# Editing a minibinder against a bacterial NAD(+) kinase

The surface this binder covers is a strand near the end of the target's chain, the loop that follows it, and a neighbouring patch of aromatic and aliphatic side chains. The target is NAD(+) kinase from a Dehalococcoidia bacterium, possibly just one domain of it, and the binder has 88 residues. All structures and binding effects described here come from a prediction model, not from experiments.

The target sequence: MLEAELCPPHQEHEPPRIFYALNDVVVARGAIARVIYVEASIDGEALTTYKADGAIVATATGSTGYSLAAGGPILHPQAEEFLLLPILPHLSSAYPLVLPPTVVVKLRISTVHQATLSIDGHINLPLASGATIAIKHSSNRTRFLRIHPETSFYGSLEQKLKGKQ

The starting binder: QLSRNSYMSIKKGDNELQIFSADEKGLYWQIFIKVEGEQVPIIIIADSEKFGDRVLKVANKFIKIFKKDVSKEDVEDFIKELEEIQNN

Predicted complex (target, then binder):
């Protein structure tokens, strides 16, 4: 899992917010159809500034989701590595990066319009210009709970077999 | 009182509770608990609004305990209650 720390541009008045991601942390443009600038660094060292629709940080499990659609590789589910890649980069040869589980990715948003932070495609929050998101591998203490009926697997399998025709 | 599609954060001394419900049906939750120095992040995926309603009820019960006098044992009881929702 990933841990994402959101720091708003005026940190002295608001504490950082921490989120956890099974699959991905996405920073993207909002409703206004204009590129944003995402300043990326790895362990405090400047990497690049993406001029793009956004940037994705994905787990191995998340590598088959939005990351794949954005041109990222498929990672084996047992991989500890995670991904950093841009979404529709403008005028750049930005390639997906496969990162070791020990690094911290920091994204700083620069935009004249509101951007969006998305976590696992479920949490969606507005981002102001100058906001930063620090993303790293989460600790082993994160609990994941899935609540479903005992029979949901067999019912889903029957529907999948019938629906693929 | 917590509602779906909302965020709540409570600090009491060194103890902290954050609850985030990401949707109107209560299908996706993130809960962060810090009690007696121990940090427990929890991600919940509920497959139906019925299970989302049950998560909401269990979370509201735990908020009351957290505001009064919370222990590590109360946190483990809370997690166990969440794990058992599908059985009720």
């Amino acid at each position: 899992m990933l841990e994402a720390e959101l720091c708003p541009p005026h940190q002295e008045h608001e504490p950082p917010r921490i989120f956890y991601a099974l699959n991905d942390v996405v920073v993207a443009r909002g409703a206004i159809a204009r590129v944003i600038y995402v300043e990326a660094s790895i362990d405090g060292e400047a990497l690049t500034t993406y001029k793009a629709d956004g940037a994705i940080v994905a787990t191995a499990t998340g590598s088959t989701g939005y990351s794949l659609a954005a041109g990222g590789p498929i990672l084996h589910p047992q991989a500890e590595e995670f991904l950093l890649l841009p979404i529709l980069p403008h005028l750049s040869s930005a390639y997906p990066l496969v990162l070791p589980p020990t690094v911290v990715v920091k994204l700083r948003i620069s935009t004249v319009h509101q951007a969006t932070l998305s976590i696992d495609g479920h949490i969606n929050l507005p981002l102001a210009s100058g906001a930063t998101i620090a993303i790293k591998h989460s600790s082993n203490r994160t609990r994941f709970l899935r609540i479903h009926p005992e029979t949901s697997f067999y019912g889903s399998l029957e529907q999948k077999l019938k629906g693929k025709q | 009182q917590l509602s779906r599609n909302s965020y709540m954060s409570i600090k009491k001394g060194d103890n902290e509770l954050q609850i985030f419900s990401a949707d109107e049906k209560g299908l996706y939750w993130q809960i962060f608990i810090k009690v007696e120095g121990e940090q427990v992040p929890i991600i919940i995926i509920a497959d139906s609004e019925k299970f989302g309603d049950r998560v909401l009820k269990v979370a509201n019960k735990f908020i009351k305990i957290f505001k009064k006098d919370v222990s590590k044992e109360d946190v483990e009881d809370f997690i166990k209650e969440l794990e058992e929702i599908q059985n009720n």

At the start, the binder's fourth strand pairs with the target's backbone from Arg143 to Ile147. Its second and third strands reach the patch around the target's Tyr20 and Ile123, and its helices cover the target's Leu145 and Ile147. Each round edits the binder and compares the result with the current lead, initially the starting design.

1. What comes of changing phenylalanine 20 to tryptophan, isoleucine 43 to valine and aspartate 47 to asparagine? The design ranks worse. In the current lead, Phe20 on the second strand touches the target's Ile123, Ile43 on the pairing strand lies against the target's Met1, Tyr20, Leu22 and Phe144, and loop residue Asp47 forms a salt bridge with the target's Arg146. The variant cannot be placed reliably, so lost packing and lost charge are only possible explanations.

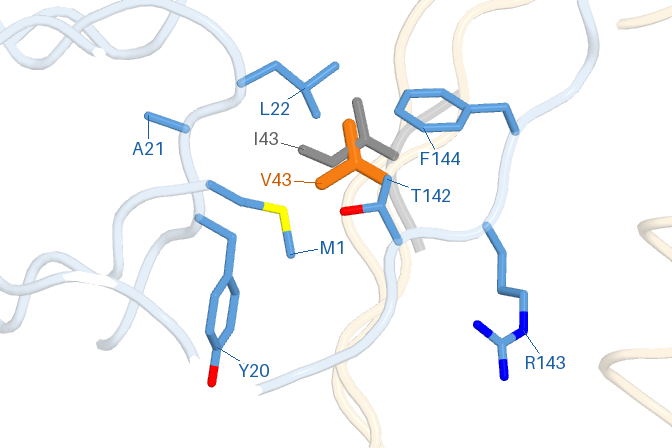
Isoleucine 43 to valine near the target's Met1, Tyr20, Leu22 and Phe144, with the old side chain gray, the new one orange and target residues blue. Each close-up shows one of several predicted models, with close polar atoms joined by dashes; the text follows the consensus of the predictions, so the two can differ.

2. How about tyrosine 28 to lysine, glutamine 39 to asparagine and glutamate 76 to tyrosine? Predicted binding is weaker, and the binder's position becomes uncertain. Tyr28, on the third strand, had hydrogen-bonded to the target's Asp120 and rested against its His122 and Ile123. Glu76, on the second helix, had paired with the target's Arg143, while Gln39 on the fourth strand hardly made contact. Losing the ring or the salt bridge could each be costly.

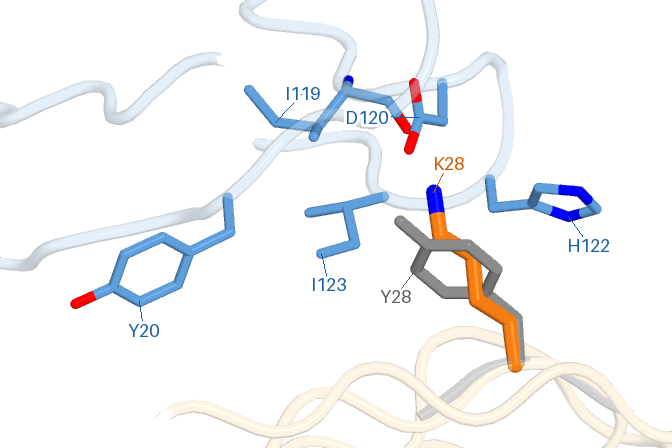
Tyrosine 28 to lysine, overlaid on the earlier pose beside the target's Asp120, His122 and Ile123.

3. What happens with phenylalanine 20 to alanine, tyrosine 28 to glutamate and glutamate 76 to tryptophan? The result is a predicted loss, with no dependable placement. The edits strip aromatic rings from around the target's Ile123 and remove the acid that met its Arg143. Glu28 might also repel the target's Asp120.

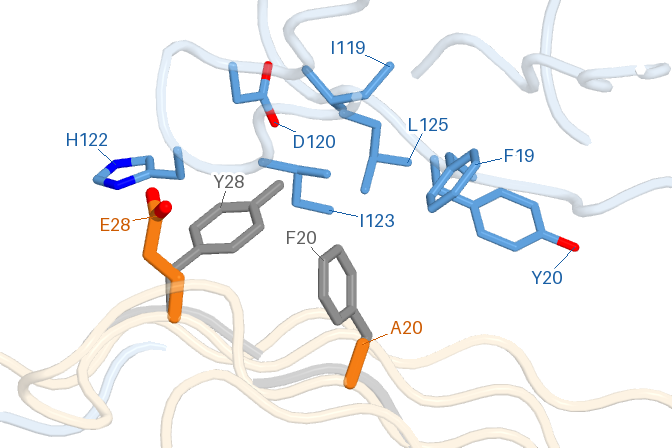
Tyrosine 28 to glutamate and phenylalanine 20 to alanine, overlaid on the earlier pose near the target's Asp120, His122 and Ile123.

4. What follows from alanine 22 to glycine, tyrosine 28 to lysine and isoleucine 44 to valine? This variant ranks worse. Loop residue Ala22 had touched the target's His122, and Ile44 on the pairing strand had met its Leu145 and Ile147. All three edits reduce nonpolar surface, a plausible cause, though the new arrangement is too uncertain to inspect.

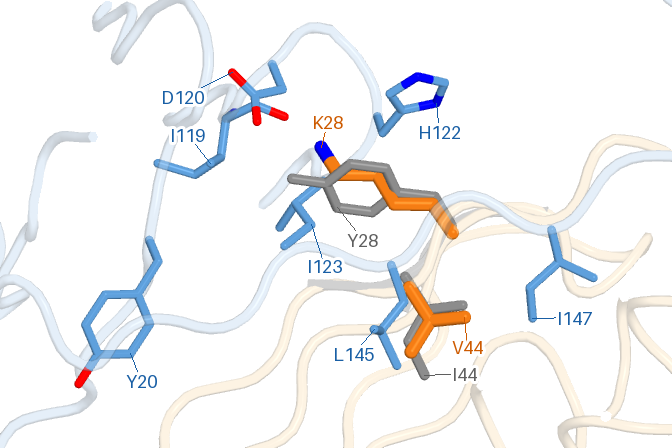
Tyrosine 28 to lysine and isoleucine 44 to valine, overlaid on the earlier pose with the target's His122, Ile123, Leu145 and Ile147.

5. Where do phenylalanine 51 to aspartate and glutamine 86 to asparagine take the design? They bring a predicted gain, and this becomes the current lead. Phe51, on the first helix, had leaned against the target's Ile147, His148 and Pro149; Asp51 still touches Ile147 and hydrogen-bonds to His148. On the second helix, Gln86 had only grazed the target, whereas Asn86 bonds to the backbone of its Arg146 and His148. Short polar side chains seem to suit this stretch, although either edit could be responsible.

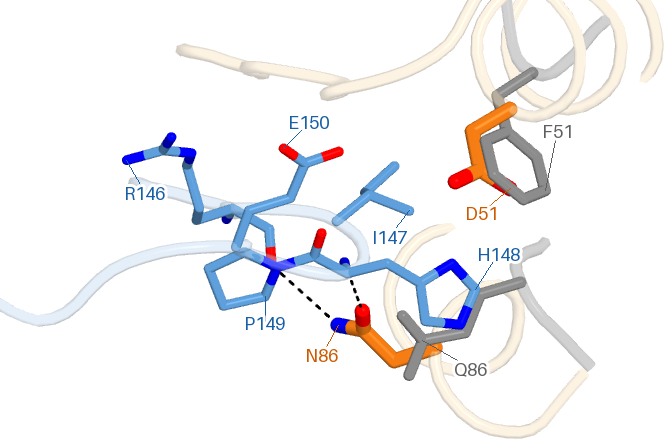
Glutamine 86 to asparagine and phenylalanine 51 to aspartate beside the target's Arg146, Ile147 and His148.

6. What is the effect of isoleucine 43 to glutamine, aspartate 47 to proline and arginine 54 to valine? Predicted binding is far weaker, and no trustworthy complex emerges. Glutamine puts a polar group where Ile43 met the target's Leu22 and Phe144. Proline removes the salt bridge to the target's Arg146 and constrains the binder's loop. Arg54, on the first helix, only brushed the target's His148, so the other edits are likelier causes.

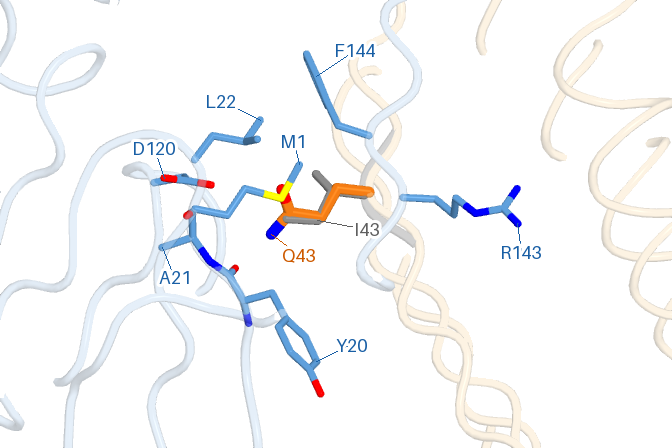
Isoleucine 43 to glutamine, overlaid on the earlier pose near the target's Met1, Tyr20, Leu22 and Phe144.

7. How do tyrosine 28 to arginine and glutamine 30 to histidine fare? The pair ranks worse, and the binder shifts. Gln30, on the third strand, had bonded to the backbone of the target's Tyr20; His30 instead touches the target's Leu22 and Thr61. Arg28 gives up the tyrosine's contacts and lands near the target's Lys160, where like charges may repel.

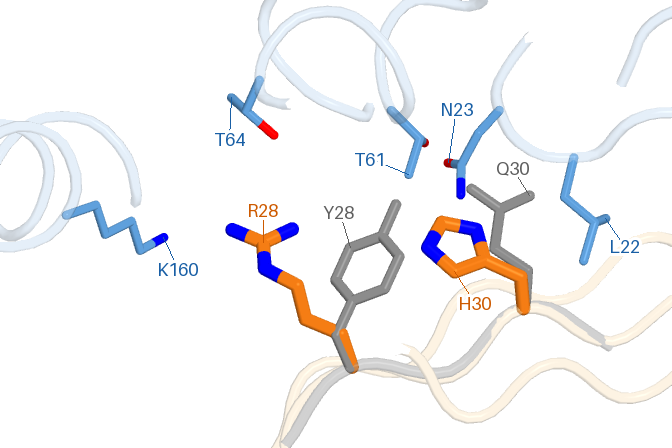
Glutamine 30 to histidine and tyrosine 28 to arginine, with the old binder overlaid on the new pose near the target's Leu22, Thr61 and Lys160.

8. What about tyrosine 28 to tryptophan with glutamate 83 to tyrosine? Predicted binding is about the same, and the current lead stays. The binder shifts, carrying Trp28 away from the target's Asp120, His122 and Ile123 and onto its Pro77, Phe153 and Lys160. On the second helix, Tyr83 touches the target's Leu145 just as Glu83 did. The large ring's new contacts may offset those lost.

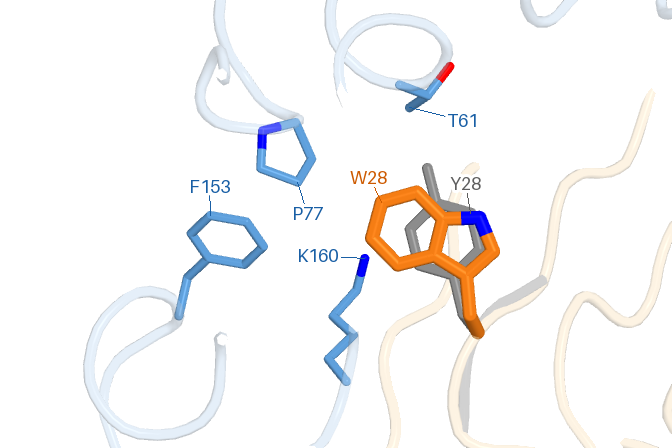
Tyrosine 28 to tryptophan, with the old binder overlaid on the new pose near the target's Pro77, Phe153 and Lys160.

9. What results from glutamine 18 to phenylalanine, isoleucine 43 to valine and asparagine 86 to leucine? A predicted loss follows. Val43 keeps the backbone pairing but no longer reaches the target's Tyr20, Ala21 or Leu22. Leu86 touches the target's Leu145 and Ile147 but lacks asparagine's hydrogen bonds, and the binder's Ile45 loses its backbone bond to Ile147. Position 18, on the second strand, has no consistent contact either way. A looser fit along the paired strands may explain the drop.

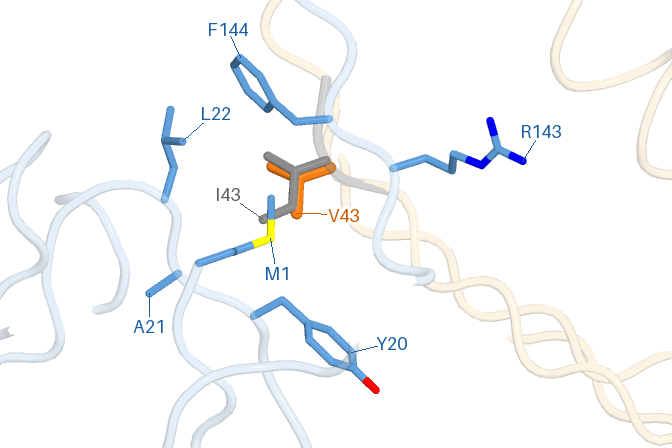
Isoleucine 43 to valine among the target's Met1, Tyr20, Ala21, Leu22 and Phe144.

10. What do arginine 54 to lysine and glutamate 83 to proline do? The design ranks worse and lacks a reliable placement. Lysine preserves the charge at a position that scarcely meets the target. Proline is the more suspect edit, since it can distort the helix where Glu83 touched the target's Leu145.

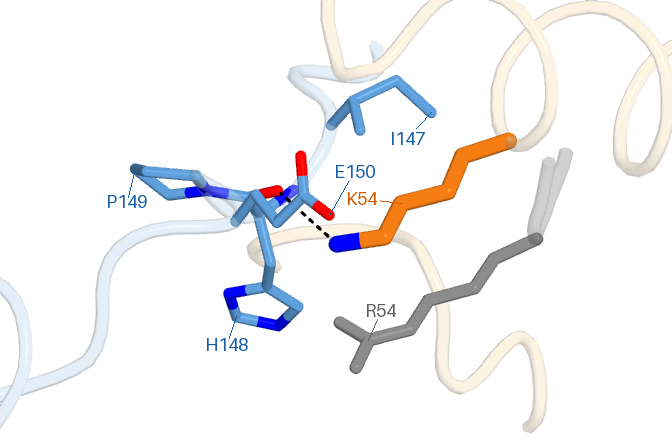
Arginine 54 to lysine near the target's Ile147, His148 and Pro149.

11. How does the binder respond to isoleucine 43 to alanine, isoleucine 44 to arginine and asparagine 86 to aspartate? The predicted loss is large, and its position cannot be trusted. Alanine removes most of the side chain that met the target's Phe144, and arginine brings charge to where Ile44 met its Leu145 and Ile147. Aspartate also lacks the hydrogen-bond donor of the Asn86 side chain. Any of these could unsettle the interface.

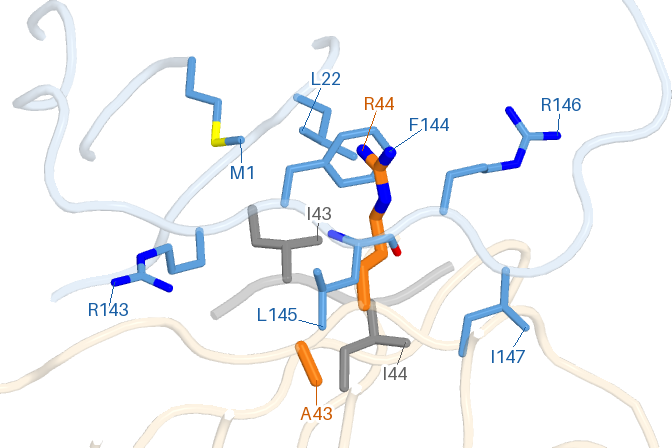
Isoleucine 43 to alanine and isoleucine 44 to arginine, overlaid on the earlier pose along the target's Phe144, Leu145 and Ile147.

12. What comes of phenylalanine 20 to glutamine, glutamine 39 to lysine and aspartate 47 to glutamine? The design ranks far better and becomes the current lead. Gln20 keeps the contact with the target's Ile123, touches its Phe19, and hydrogen-bonds to its Arg17 and the backbone of its Ile18. Nearby, the binder's Gln18 gains bonds to the backbone of the target's Pro16 and Ile18, and the binder's Tyr7 meets Arg17. Lys39 trades a backbone bond with the target's Arg141 for contact with its Asn140. Gln47 rests on the target's Pro149, giving up the Arg146 salt bridge, and the binder's Tyr28 loses its bond to the target's Asp120. The new polar network probably outweighs those losses, though no edit is tested alone.

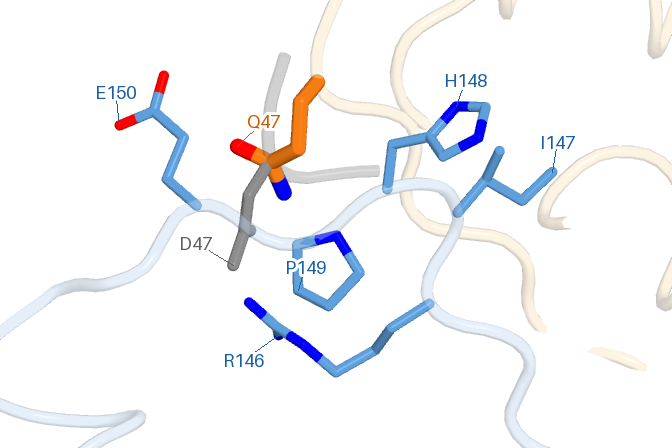
Aspartate 47 to glutamine beside the target's Arg146, His148, Pro149 and Glu150.

13. What happens with alanine 22 to glycine and glutamine 30 to asparagine? Predicted binding is far weaker. Gly22 only skims the target's Ile123, which the alanine had rested against, and the binder's Gln18 stops nestling against the target's Ile18. Yet Asn30 keeps the bond to the target's Tyr20 backbone, and the binder's Tyr28 regains the target's Asp120. These contacts hardly account for so large a drop.

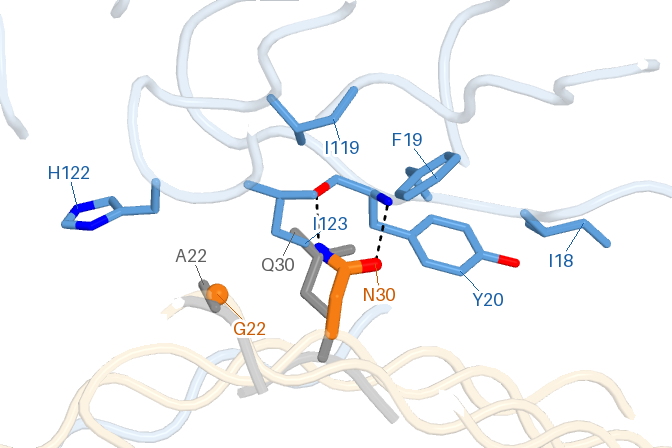
Glutamine 30 to asparagine and alanine 22 to glycine near the target's Phe19, Tyr20, His122 and Ile123.

14. And glutamine 30 to asparagine with asparagine 88 to glutamine? This pair ranks far worse. Asn30 leaves the target's Tyr20 and Ile123 for its Leu22 and Thr61, while the binder's Gln18 and Gln20 lose bonds to the backbone of the target's Pro16 and Ile18. At the binder's tail, a faint contact with the target's His148 becomes a backbone hydrogen bond, which apparently cannot compensate.

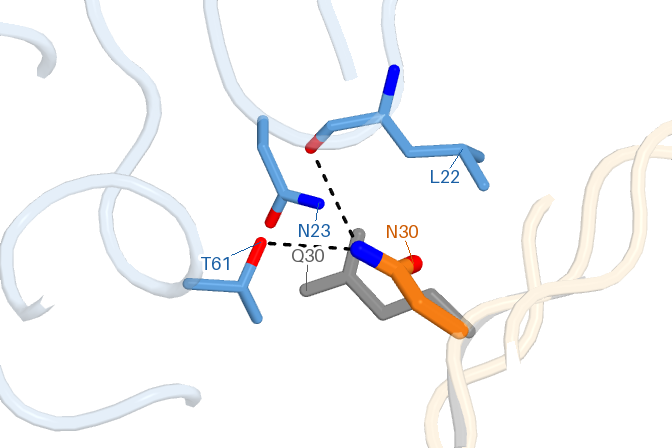
Glutamine 30 to asparagine, with the old binder overlaid on the new pose near the target's Leu22, Asn23 and Thr61.

15. How do glutamine 30 to asparagine, isoleucine 45 to threonine and asparagine 88 to glutamine perform together? They give a large predicted loss. Asn30 holds the target's Tyr20 backbone, Thr45 keeps the strand pairing and touches the target's Phe144, and Gln88 bonds to its His148. The contacts offer no clear explanation. Asn30 is common to this round and the previous two, which suggests glutamine's extra length matters, though the edit never appears alone.

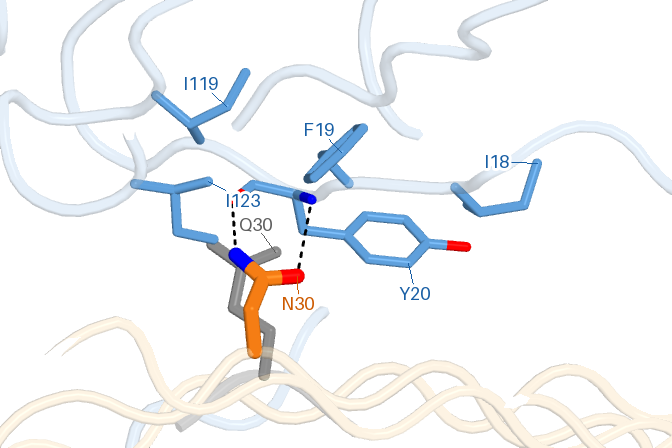
Glutamine 30 to asparagine beside the target's Phe19, Tyr20 and Ile123.

16. What follows from phenylalanine 32 to serine, glutamate 36 to aspartate and glutamine 47 to tryptophan? The variant ranks far worse. On the third strand, Phe32 had covered the target's Ile18 and Tyr20; serine hydrogen-bonds to Tyr20 but loses Ile18. Trp47 spreads from the target's Pro149 onto its Arg146, His148 and Glu150, and loop position 36 stays clear of the target. Losing the ring at 32 may cost more than the tryptophan adds.

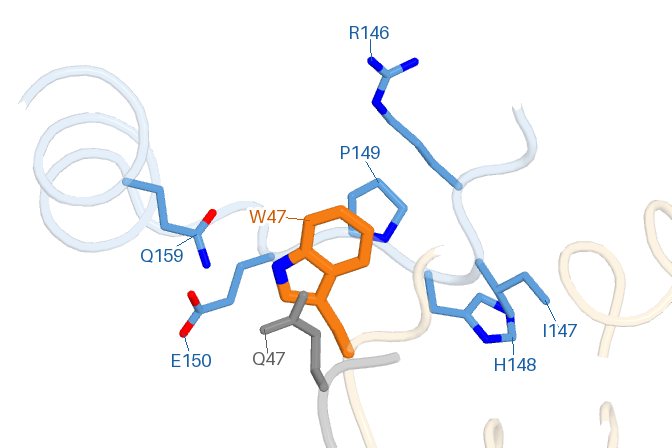
Glutamine 47 to tryptophan beside the target's Arg146, His148, Pro149 and Glu150.

17. What is the effect of tyrosine 7 to phenylalanine, phenylalanine 32 to tyrosine and asparagine 86 to alanine? Predicted binding is essentially unchanged, so the current lead stays. Phe7, on the first strand, still meets the target's Arg17, and Tyr32 still covers its Ile18 and Tyr20, suggesting that the rings matter more than the hydroxyls. Ala86 touches the target's Ile147 without asparagine's hydrogen bonds, so those bonds may be dispensable here.

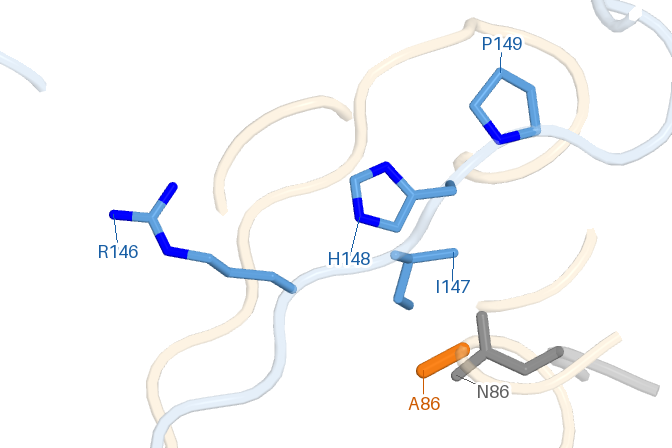
Asparagine 86 to alanine near the target's Arg146, Ile147 and His148.

18. What about lysine 39 to threonine, valine 40 to tyrosine and asparagine 88 to glutamine? Predicted binding is weaker. Thr39 loses the target's Asn140, Tyr40 finds no lasting partner where valine had grazed the target's Arg143, and the binder's Ile42 slips off that arginine. Gln88 again bonds to the target's His148. The beginning of the pairing strand seems to sit less snugly.

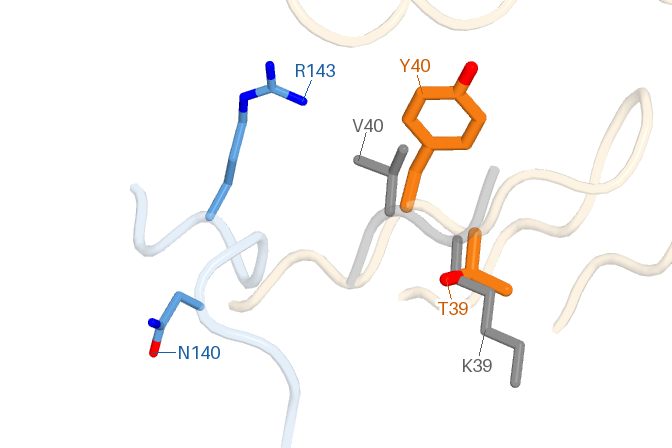
Lysine 39 to threonine and valine 40 to tyrosine near the target's Asn140 and Arg143.

The best design is the one from round 12, which ranks far better than the start and has a confidently predicted interface. It carries phenylalanine 20 to glutamine, glutamine 39 to lysine, aspartate 47 to glutamine, phenylalanine 51 to aspartate and glutamine 86 to asparagine.

Its sequence: QLSRNSYMSIKKGDNELQIQSADEKGLYWQIFIKVEGEKVPIIIIAQSEKDGDRVLKVANKFIKIFKKDVSKEDVEDFIKELEEINNN

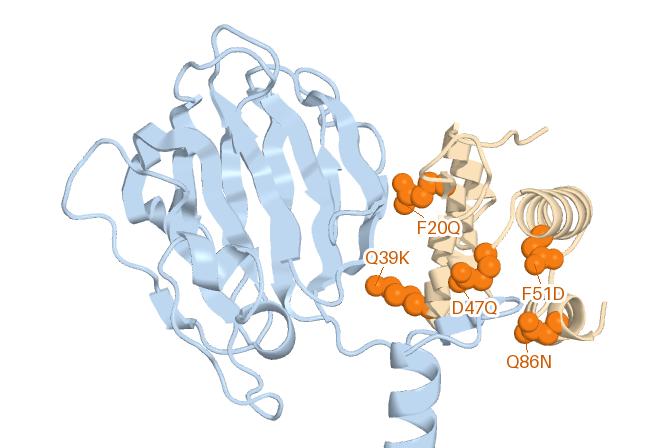
The final complex, with the target pale blue, the binder pale orange and side chains that differ from the start as orange spheres.

For this target, the predictions favor a binder strand, positions 41 to 45, paired with the target's backbone at Arg143, Leu145 and Ile147. They favor isoleucine at 43 against the target's Phe144 and at 44 against its Leu145 and Ile147, with an intact helix alongside and Glu76 meeting the target's Arg143.

Along the target's Pro16 to Tyr20, they favor glutamines at binder positions 18, 20 and 30, which can reach the backbone. Aromatic rings suit position 7 by the target's Arg17, position 28 by its His122 and Ile123, and position 32 over its Ile18 and Tyr20. At the edges, the best design places Lys39 by the target's Asn140, and polar Gln47, Asp51 and Asn86 around its His148 and Pro149, though alanine appears tolerable at 86.

The predictions disfavor designs with a smaller or polar residue at 43, a charge at 28, asparagine at 30, glycine at 22, serine at 32, or proline at 47 or 83. Each of these comes bundled with other edits, so they are cautions rather than isolated effects.